Shaping an antibody Fv against a DUF2283 protein

A glutamate in a strand of the target, a bacterial DUF2283 domain-containing protein, is met by both chains of this antibody Fv. The heavy chain hydrogen-bonds to its backbone, while the light chain pairs with its charge.

Target sequence: MKFTYDPEADAAYFRLSKTRPQAAVEVREGVILHVTEHDKIVGIEILDAKSRLPIPALMKSPVADGAHSH

Starting Fv: VH: QVQLQQSGPRLVRPSQTLSLTCAISGDSISGSIVFWSWIRQSPSRGLEWLGRTLVFLLRTNDYAVSVKSRITVNPDTSRNQFTLQLNSVTPEDTALYYCARIESSSSGGVSEYFQYWGQGTLVTVSS VL: QSALTQPASVSGSPGQSITISCTGTSSDVRRRNYINWYQQHPDKAPKVLLYEDSKRASGVSSRFSGSKSGNTASLTISGLQAEDQADYHCSSYPSVTNHVFGGGTKLTVL

Backbone model:
């Protein structure tokens, strides 16, 4: 799992798989599932992320290529 | 090939409920994480999105603010269809009504566009 | 609800290029700033031409191209043909309760 943050968009992304998503579906305001054709969830995108997530702590987490934890 | 077939009354009296059905073939309403929508078109307002439904885990519905107090969109998985109900209609609800399915692609952002459309149903609201 | 402004009409002669603009009153920096374009012939449902500002939908001619600069998107039709005479709508998705369409542009092929 890999975490990234885009400060210009204020968007956070949790990559759950290396498989490329086929679609992005906003299931709740600011909560977007990135899915494959067979509805496998490969990513979760959070908008307005500064107000919803501990961005500084997430950015400081130790990361071994694609690993991300709290 | 995904196809959407609309049905329902074409004349509705003021204060009554407008009810339309969209039957789906070539896809399943519960088979994908995808929204199914209603859109209407009139000369005065152009194309106007009304609302959508998603059948995934718990049903999710989103409605346009302008109609939120009067609209319901219901999926029917056993019949592979979804319905529009618009309560308390007035002549200003006279429009050409479409059902539509989102096609999404993801390359780093949210992109939603309406790839599949029903044939349209002209609904007249008059006394 | 955000507004998208389009010219009411445009015209062109066969073989020429025309451009239709779509101007928003705000941009959505939260990754919902894409513009889609639809073609609608009389008595027909809209048909998507472009999505994500410039990507062509399946089966759409390369004569249709799109761009966006600032808060203005453009649809360009090159090599104009009689069958291009139709209404053209832009759209955007600023929130889960707000799918917005422009007012539409009637293209007349002279």
């Amino acid at each position: 799992m890999k975490f990234t943050y885009d400060p210009e968009a204020d968007a956070a992304y949790f990559r759950l798989s290396k498989t490329r998503p086929q679609a992005a579906v906003e299931v709740r305001e600011g909560v977007i599932l990135h899915v494959t054709e067979h509805d496998k969830i490969v990513g979760i995108e959070i908008l307005d992320a500064k107000s919803r997530l501990p961005i500084p702590a997430l950015m400081k987490s130790p990361v071994a290529d694609g690993a991300h934890s709290h | 090939q995904v196809q959407l077939q609309q049905s329902g009354p074409r004349l509705v009296r003021p204060s009554q409920t407008l009810s339309l059905t969209c039957a789906i073939s070539g896809d399943s309403i519960s088979g994908s994480i995808v929204f199914w929508s209603w859109i209407r078109q009139s000369p005065s307002r152009g194309l106007e999105w009304l609302g959508r439904t998603l059948v995934f885990l718990l049903r999710t519905n989103d409605y346009a603010v302008s109609v939120k107090s009067r609209i319901t969109v219901n999926p029917d998985t056993s019949r592979n269809q979804f319905t529009l109900q618009l309560n308390s209609v007035t002549p200003e609800d006279t429009a050409l009504y479409y059902c539509a399915r989102i096609e999404s692609s993801s390359s780093g952002g949210v992109s939603e566009y309406f790839q599949y459309w029903g044939q349209g149903t002209l609904v007249t609201v008059s006394s | 609800q955000s507004a998208l402004t389009q010219p009411a009409s445009v015209s062109g002669s066969p073989g020429q290029s025309i451009t239709i603009s779509c101007t928003g009153t705000s941009s959505d920096v939260r990754r919902r700033n894409y513009i889609n374009w639809y073609q609608q012939h009389p008595d027909k449902a809209p048909k998507v031409l472009l999505y994500e500002d410039s990507k062509r939908a399946s089966g759409v001619s390369s004569r249709f191209s799109g761009s966006k600069s600032g808060n203005t998107a453009s649809l360009t039709i090159s090599g104009l043909q009689a069958e291009d005479q139709a209404d053209y709508h832009c759209s955007s998705y600023p929130s889960v309760t707000n799918h917005v369409f422009g007012g539409g542009t009637k293209l007349t092929v002279l």

Numbering is sequential along each chain, which makes this residue target Glu26. Nearby lie acidic Glu29 and Asp39 and nonpolar Val25, Val27 and Leu33. Antibody residues are marked heavy or light, and all others belong to the target. Every structure here is a model, and every effect on binding is an estimate untested by experiment. Each variant is compared with the reference, the best design so far.

1. Q: What do heavy Ile33Pro, heavy Leu54Asn and light Val96Gln do to binding? A: They are predicted to impair it, so the starting design remains the reference. Heavy Ile33 rests against Val25 and Asp39, heavy Leu54 grazes Val27, and light Val96 lies against Glu26 and Glu29. The variant cannot be placed reliably. Proline lacks an amide hydrogen and might disrupt heavy Ile33's backbone hydrogen bond to Asp39, but no single edit can be blamed.

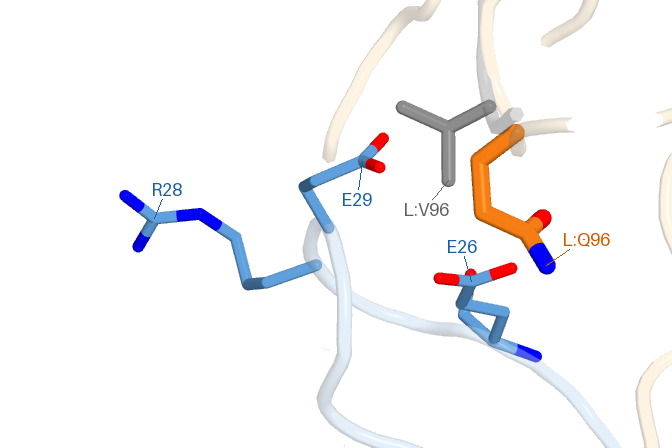
Light Val96Gln is overlaid on the reference pose, with the old side chain gray, the new one orange, and target Glu26, Arg28 and Glu29 blue. Throughout, dashed lines are the polar contacts of just the one model drawn; the text follows the consensus of the predictions, so the two can differ.

2. Q: Do heavy Phe56Gln, heavy Ser106Asp and light Val96Lys reduce binding? A: No, predicted binding holds, and the reference stays. Heavy Gln56 gives up the ring's contact with target Leu33. Heavy Asp106 still meets Pro21, Ala23 and Ala24 and adds a hydrogen bond to His34. Light Lys96 bonds to the Glu26 backbone, while the bond to Glu29 disappears, as does heavy Arg52's to Glu26. Gains and losses may cancel.

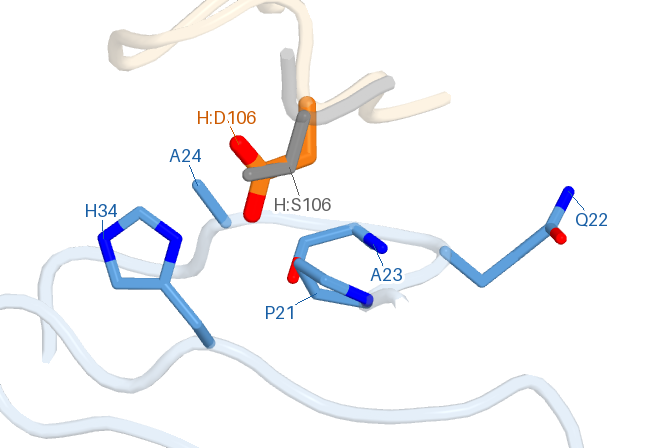
Heavy Ser106Asp appears with target Pro21, Ala23, Ala24 and His34.

3. Q: If the reference acquires light Val96Ile, which way does binding move? A: Probably nowhere: the prediction is flat, and valine stays. The longer side chain in CDR-L3 adds contact with Arg28 and preserves the backbone hydrogen bond to Glu29. However, light Tyr93 stops packing against Glu26 and heavy Ser106 leaves Pro21, perhaps offsetting the addition.

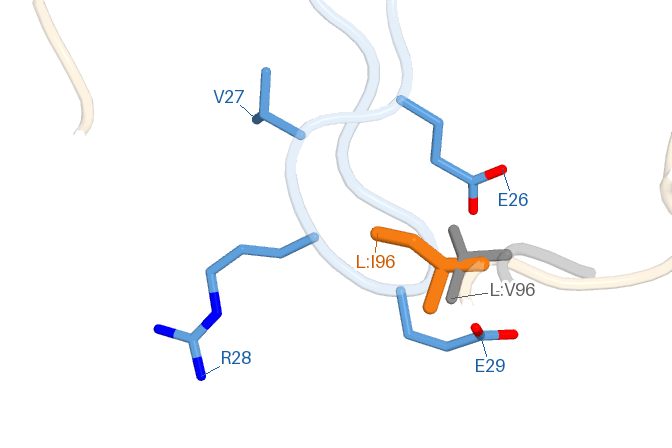
Light Val96Ile is shown beside target Glu26, Val27, Arg28 and Glu29.

4. Q: How does light Val96Ala affect binding? A: It leaves modelled binding about unchanged and is not adopted. Alanine no longer reaches Glu26, though heavy Phe35 now does, and the backbone bond to Glu29 survives. Since both smaller and larger residues serve, the main chain may matter more here than side-chain size.

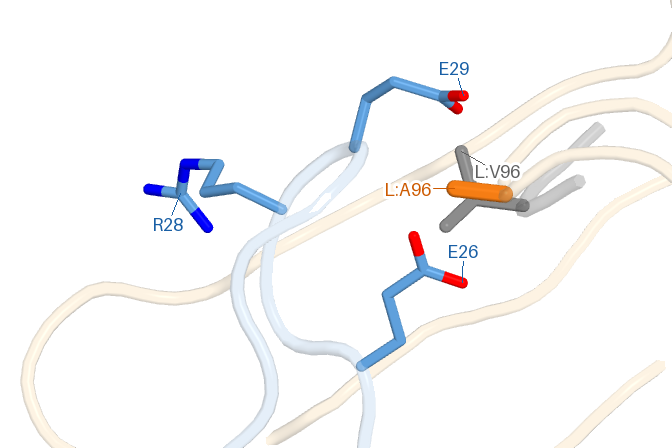
Light Val96Ala appears with target Glu26, Arg28 and Glu29.

5. Q: Do heavy Ile33Leu, heavy Phe35Met and heavy Arg52Ser weaken binding? A: Yes, computed binding falls, and the reference stands. Beforehand, heavy Ile33 and Phe35 in CDR-H1 cover Val25, and heavy Arg52 in CDR-H2 bonds to the Glu26 backbone. Removing a flat ring and a long hydrogen-bond donor could loosen that arrangement, but the variant's placement is too uncertain to tell.

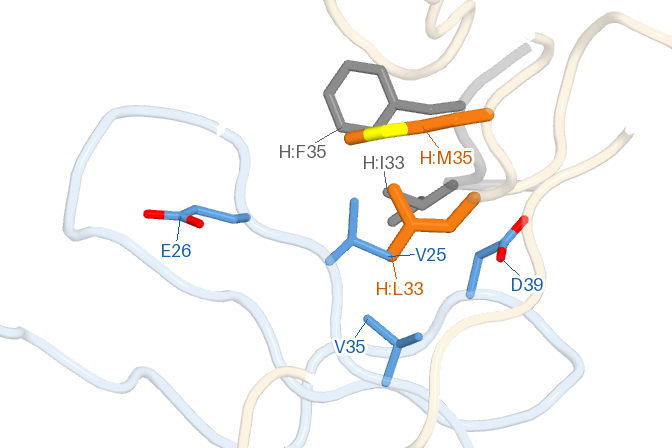
Heavy Ile33Leu and Phe35Met are shown with target Val25, Glu26, Val35 and Asp39.

6. Q: Suppose the reference takes on heavy Ser104Val: where does binding go? A: It is expected to stay level, so serine remains. This CDR-H3 serine only brushes Gln22, Ala23 and Ala24, whereas valine makes a nonpolar contact with Val25. That gain may be cancelled as heavy Ser106 leaves Pro21 and Ala23 and light Tyr93 loses its hydrogen bond to Glu26.

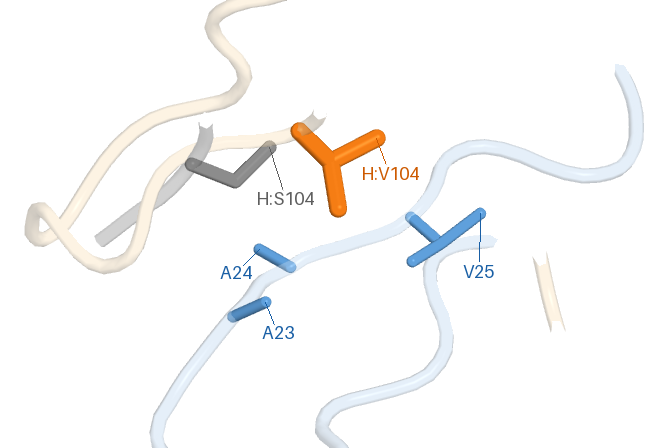
Heavy Ser104Val sits beside target Ala23, Ala24 and Val25.

7. Q: What does heavy Arg59Pro do to binding? A: It enhances predicted binding, and this variant becomes the reference. The CDR-H2 arginine has no lasting target contact, and proline merely grazes Arg28. Elsewhere, heavy Phe56 meets Asp39, heavy Leu58 meets Val27, and heavy Ser105 forms a main-chain hydrogen bond with Ala24. Proline restricts the backbone, so it plausibly helps by positioning its neighbours.

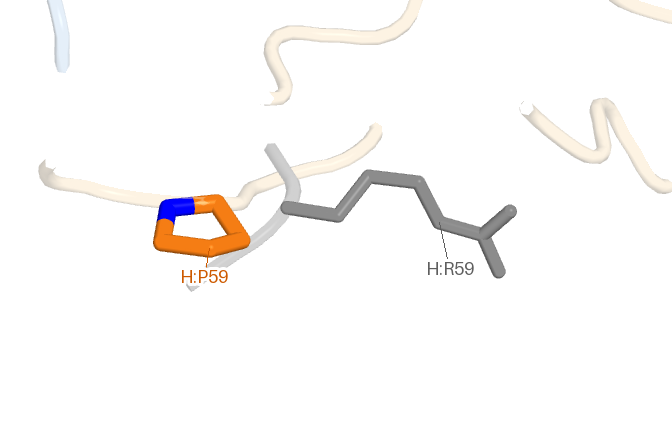
Heavy Arg59Pro is shown with no target residue near enough to draw.

8. Q: Does heavy Ser104Met reduce binding? A: Yes, modelled binding drops, and the edit is discarded. In the current reference, the serine touches Ala24 and hydrogen-bonds to its backbone. Methionine reaches Ala23 and Val25 but loses that bond, while heavy Phe56 leaves Asp39 and light Tyr93 releases Glu26. Valine's earlier neutrality suggests that methionine's length, more than its nonpolar character, may be the difficulty.

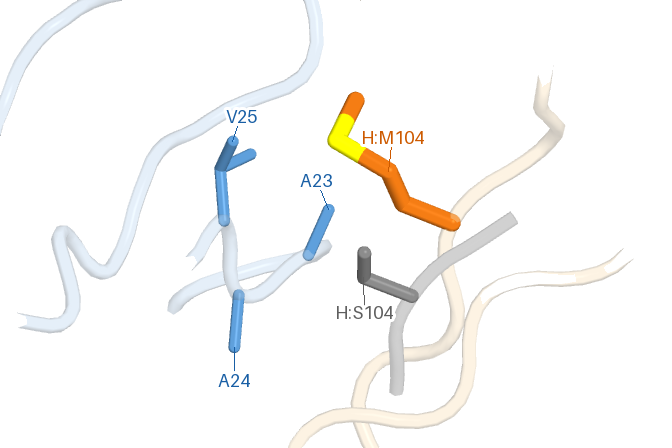
Heavy Ser104Met appears with target Ala23, Ala24 and Val25.

9. Q: If heavy Phe56Tyr enters the reference, which direction does binding take? A: Upward, the model predicts, and the edit is carried forward. Both rings lie against Asp39. A hydroxyl may make the ring a better neighbour for a carboxylate, but no new hydrogen bond appears, so the contacts leave the gain unexplained.

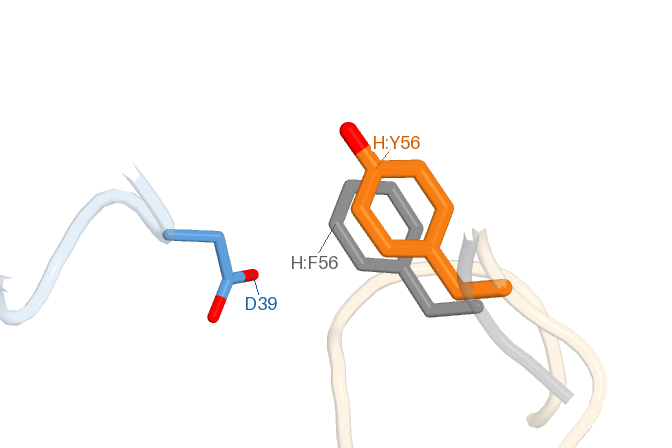
Heavy Phe56Tyr is shown beside target Asp39.

10. Q: What effect does heavy Leu58Phe have on binding? A: Computed binding is much the same, and leucine stays. Both CDR-H2 residues contact Val27 and hydrogen-bond through their backbone to Arg28. The ring also reaches target Leu33 and Ile41, yet covering more nonpolar surface brings no evident benefit.

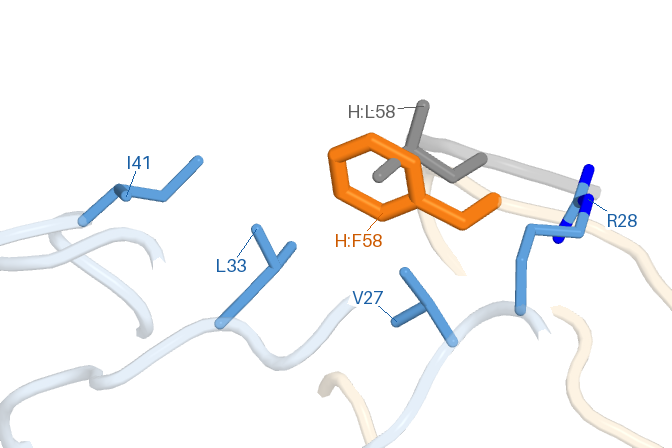
Heavy Leu58Phe appears among target Val27, Arg28, Leu33 and Ile41.

11. Q: Do heavy Ile33Tyr, heavy Leu58Tyr and light Val96Arg lower binding? A: Yes, predicted binding falls sharply, and none is kept. The original aliphatic residues sit against the stretch from Val25 to Glu29, with backbone bonds to Asp39, Arg28 and Glu29, respectively. No dependable arrangement emerges for the variant. Larger, more polar side chains may crowd the interface, though their separate effects are unknown.

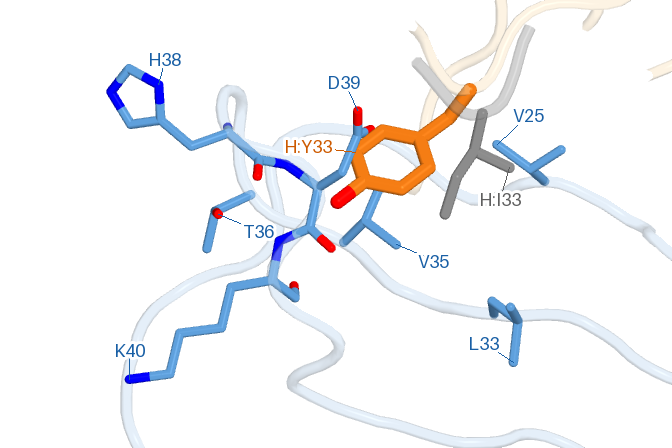
Heavy Ile33Tyr is overlaid on the reference pose near target Val25, Leu33, Val35 and Asp39.

12. Q: With heavy Ile33Asn, heavy Phe35Leu and light Arg31Tyr added, which way does binding move? A: Steeply downward in the model, so the reference stands. Heavy Asn33 trades Val25 and Asp39 for Ala23, and heavy Leu35 scarcely reaches Val25. In CDR-L1, light Tyr31 keeps contact with Leu47 and hydrogen-bonds to Glu45, but forfeits arginine's salt bridges to Glu26 and Glu29. Lost nonpolar packing and lost charge pairing could both contribute.

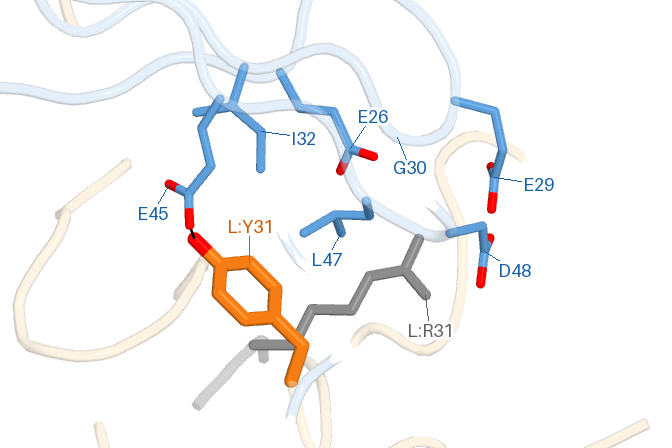
Light Arg31Tyr is shown with target Glu26, Glu29, Glu45 and Leu47.

13. Q: What do heavy Ile33Leu, heavy Ser111Gly and light Ser95Gly do to binding? A: They are predicted to enhance it, and all join the reference. Heavy Leu33 retains Val25 and Asp39, including the backbone bond, and adds Val27 and target Leu33. Before and after, heavy position 111 has no stable target contact and light position 95 only skims Glu29. Leucine's broader nonpolar fit is a plausible cause, but the glycines may alter the loops, and the same leucine occurs in the unfavorable variant 5.

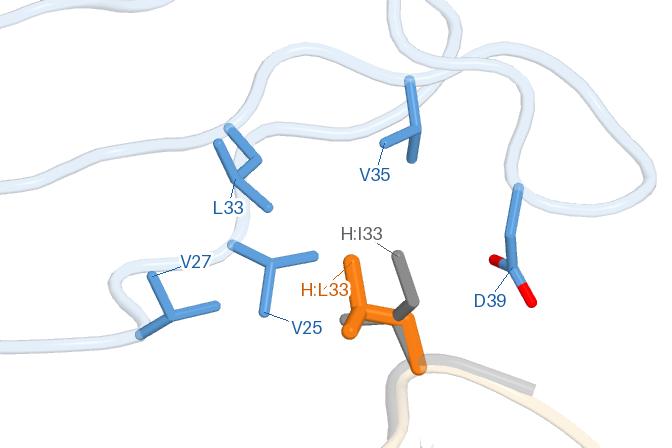
Heavy Ile33Leu appears with target Val25, Val27, Leu33, Val35 and Asp39.

14. Q: Does light Gly95Arg reduce binding? A: Yes, the predicted loss is large, and glycine stays. Where glycine hardly meets Glu29, arginine lies against it and forms a salt bridge, and light Arg31 also pairs with Glu29. Meanwhile, light Tyr93 loses both its packing and its hydrogen bond with Glu26. The added bulk and charge may disrupt interactions worth more than the new bridges.

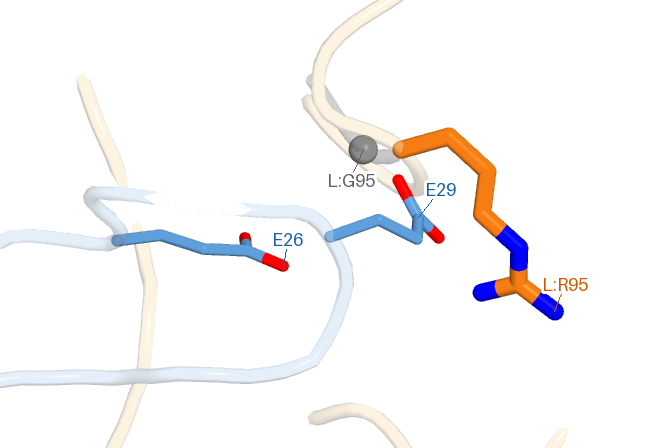
Light Gly95Arg is shown beside target Glu26 and Glu29.

15. Q: If the reference acquires heavy Leu58Trp, where does binding go? A: Most likely downward, by the model's estimate, so leucine remains. Tryptophan keeps Val27 and adds target Leu33, but loses the backbone bond to Arg28, while heavy Thr60 switches from packing against Arg28 to hydrogen-bonding with it. Because the tolerated phenylalanine preserves the backbone bond, the larger indole may be displacing the loop.

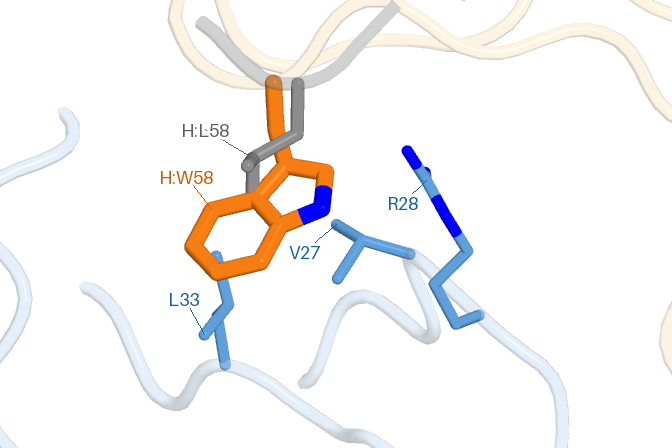
Heavy Leu58Trp appears with target Val27, Arg28 and Leu33.

The best design overall carries heavy Ile33Leu, Phe56Tyr, Arg59Pro and Ser111Gly, together with light Ser95Gly. It is predicted to bind far better than the starting Fv, with moderate confidence in the modelled interface.

Final Fv: VH: QVQLQQSGPRLVRPSQTLSLTCAISGDSISGSLVFWSWIRQSPSRGLEWLGRTLVYLLPTNDYAVSVKSRITVNPDTSRNQFTLQLNSVTPEDTALYYCARIESSSSGGVGEYFQYWGQGTLVTVSS VL: QSALTQPASVSGSPGQSITISCTGTSSDVRRRNYINWYQQHPDKAPKVLLYEDSKRASGVSSRFSGSKSGNTASLTISGLQAEDQADYHCSSYPGVTNHVFGGGTKLTVL

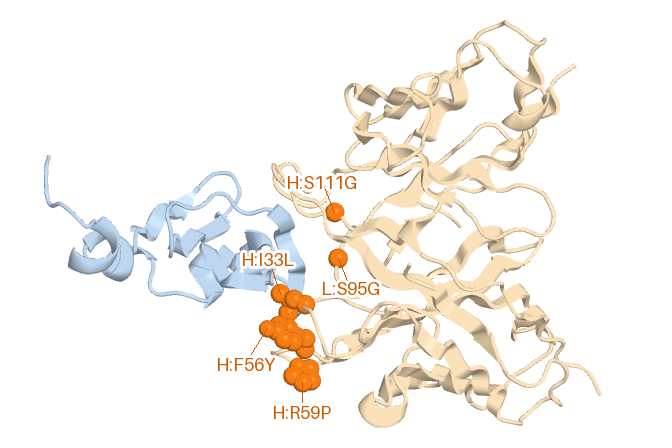
The whole final complex shows the target in pale blue, the Fv in pale orange, and side chains that differ from the start as orange spheres.

What, then, does this target want? The predictions favor nonpolar cover over Val25 and Val27, supplied by heavy Leu33, Phe35 and Leu58, with heavy Tyr56 beside Asp39 and heavy Pro59 probably shaping CDR-H2. They also favor backbone hydrogen bonds linking heavy Leu33 to Asp39, heavy Leu58 and Pro59 to Arg28, and heavy Ser105 to Ala24.

On the acidic side, the favored design pairs light Arg31 with Glu45 and light Arg32 with Glu26 and Glu29, while light Tyr93 holds Glu26. Light position 96 accepts alanine, valine or isoleucine, each preserving its backbone bond to Glu29.

The predictions discourage methionine at heavy 104, tryptophan at heavy 58 and arginine at light 95. Combinations that replace heavy Phe35, or put proline, asparagine or tyrosine at heavy 33, also fare poorly, though the blame there cannot be divided. Overall, the models favor side chains that fit without disturbing the backbone bonds or the hold on Glu26.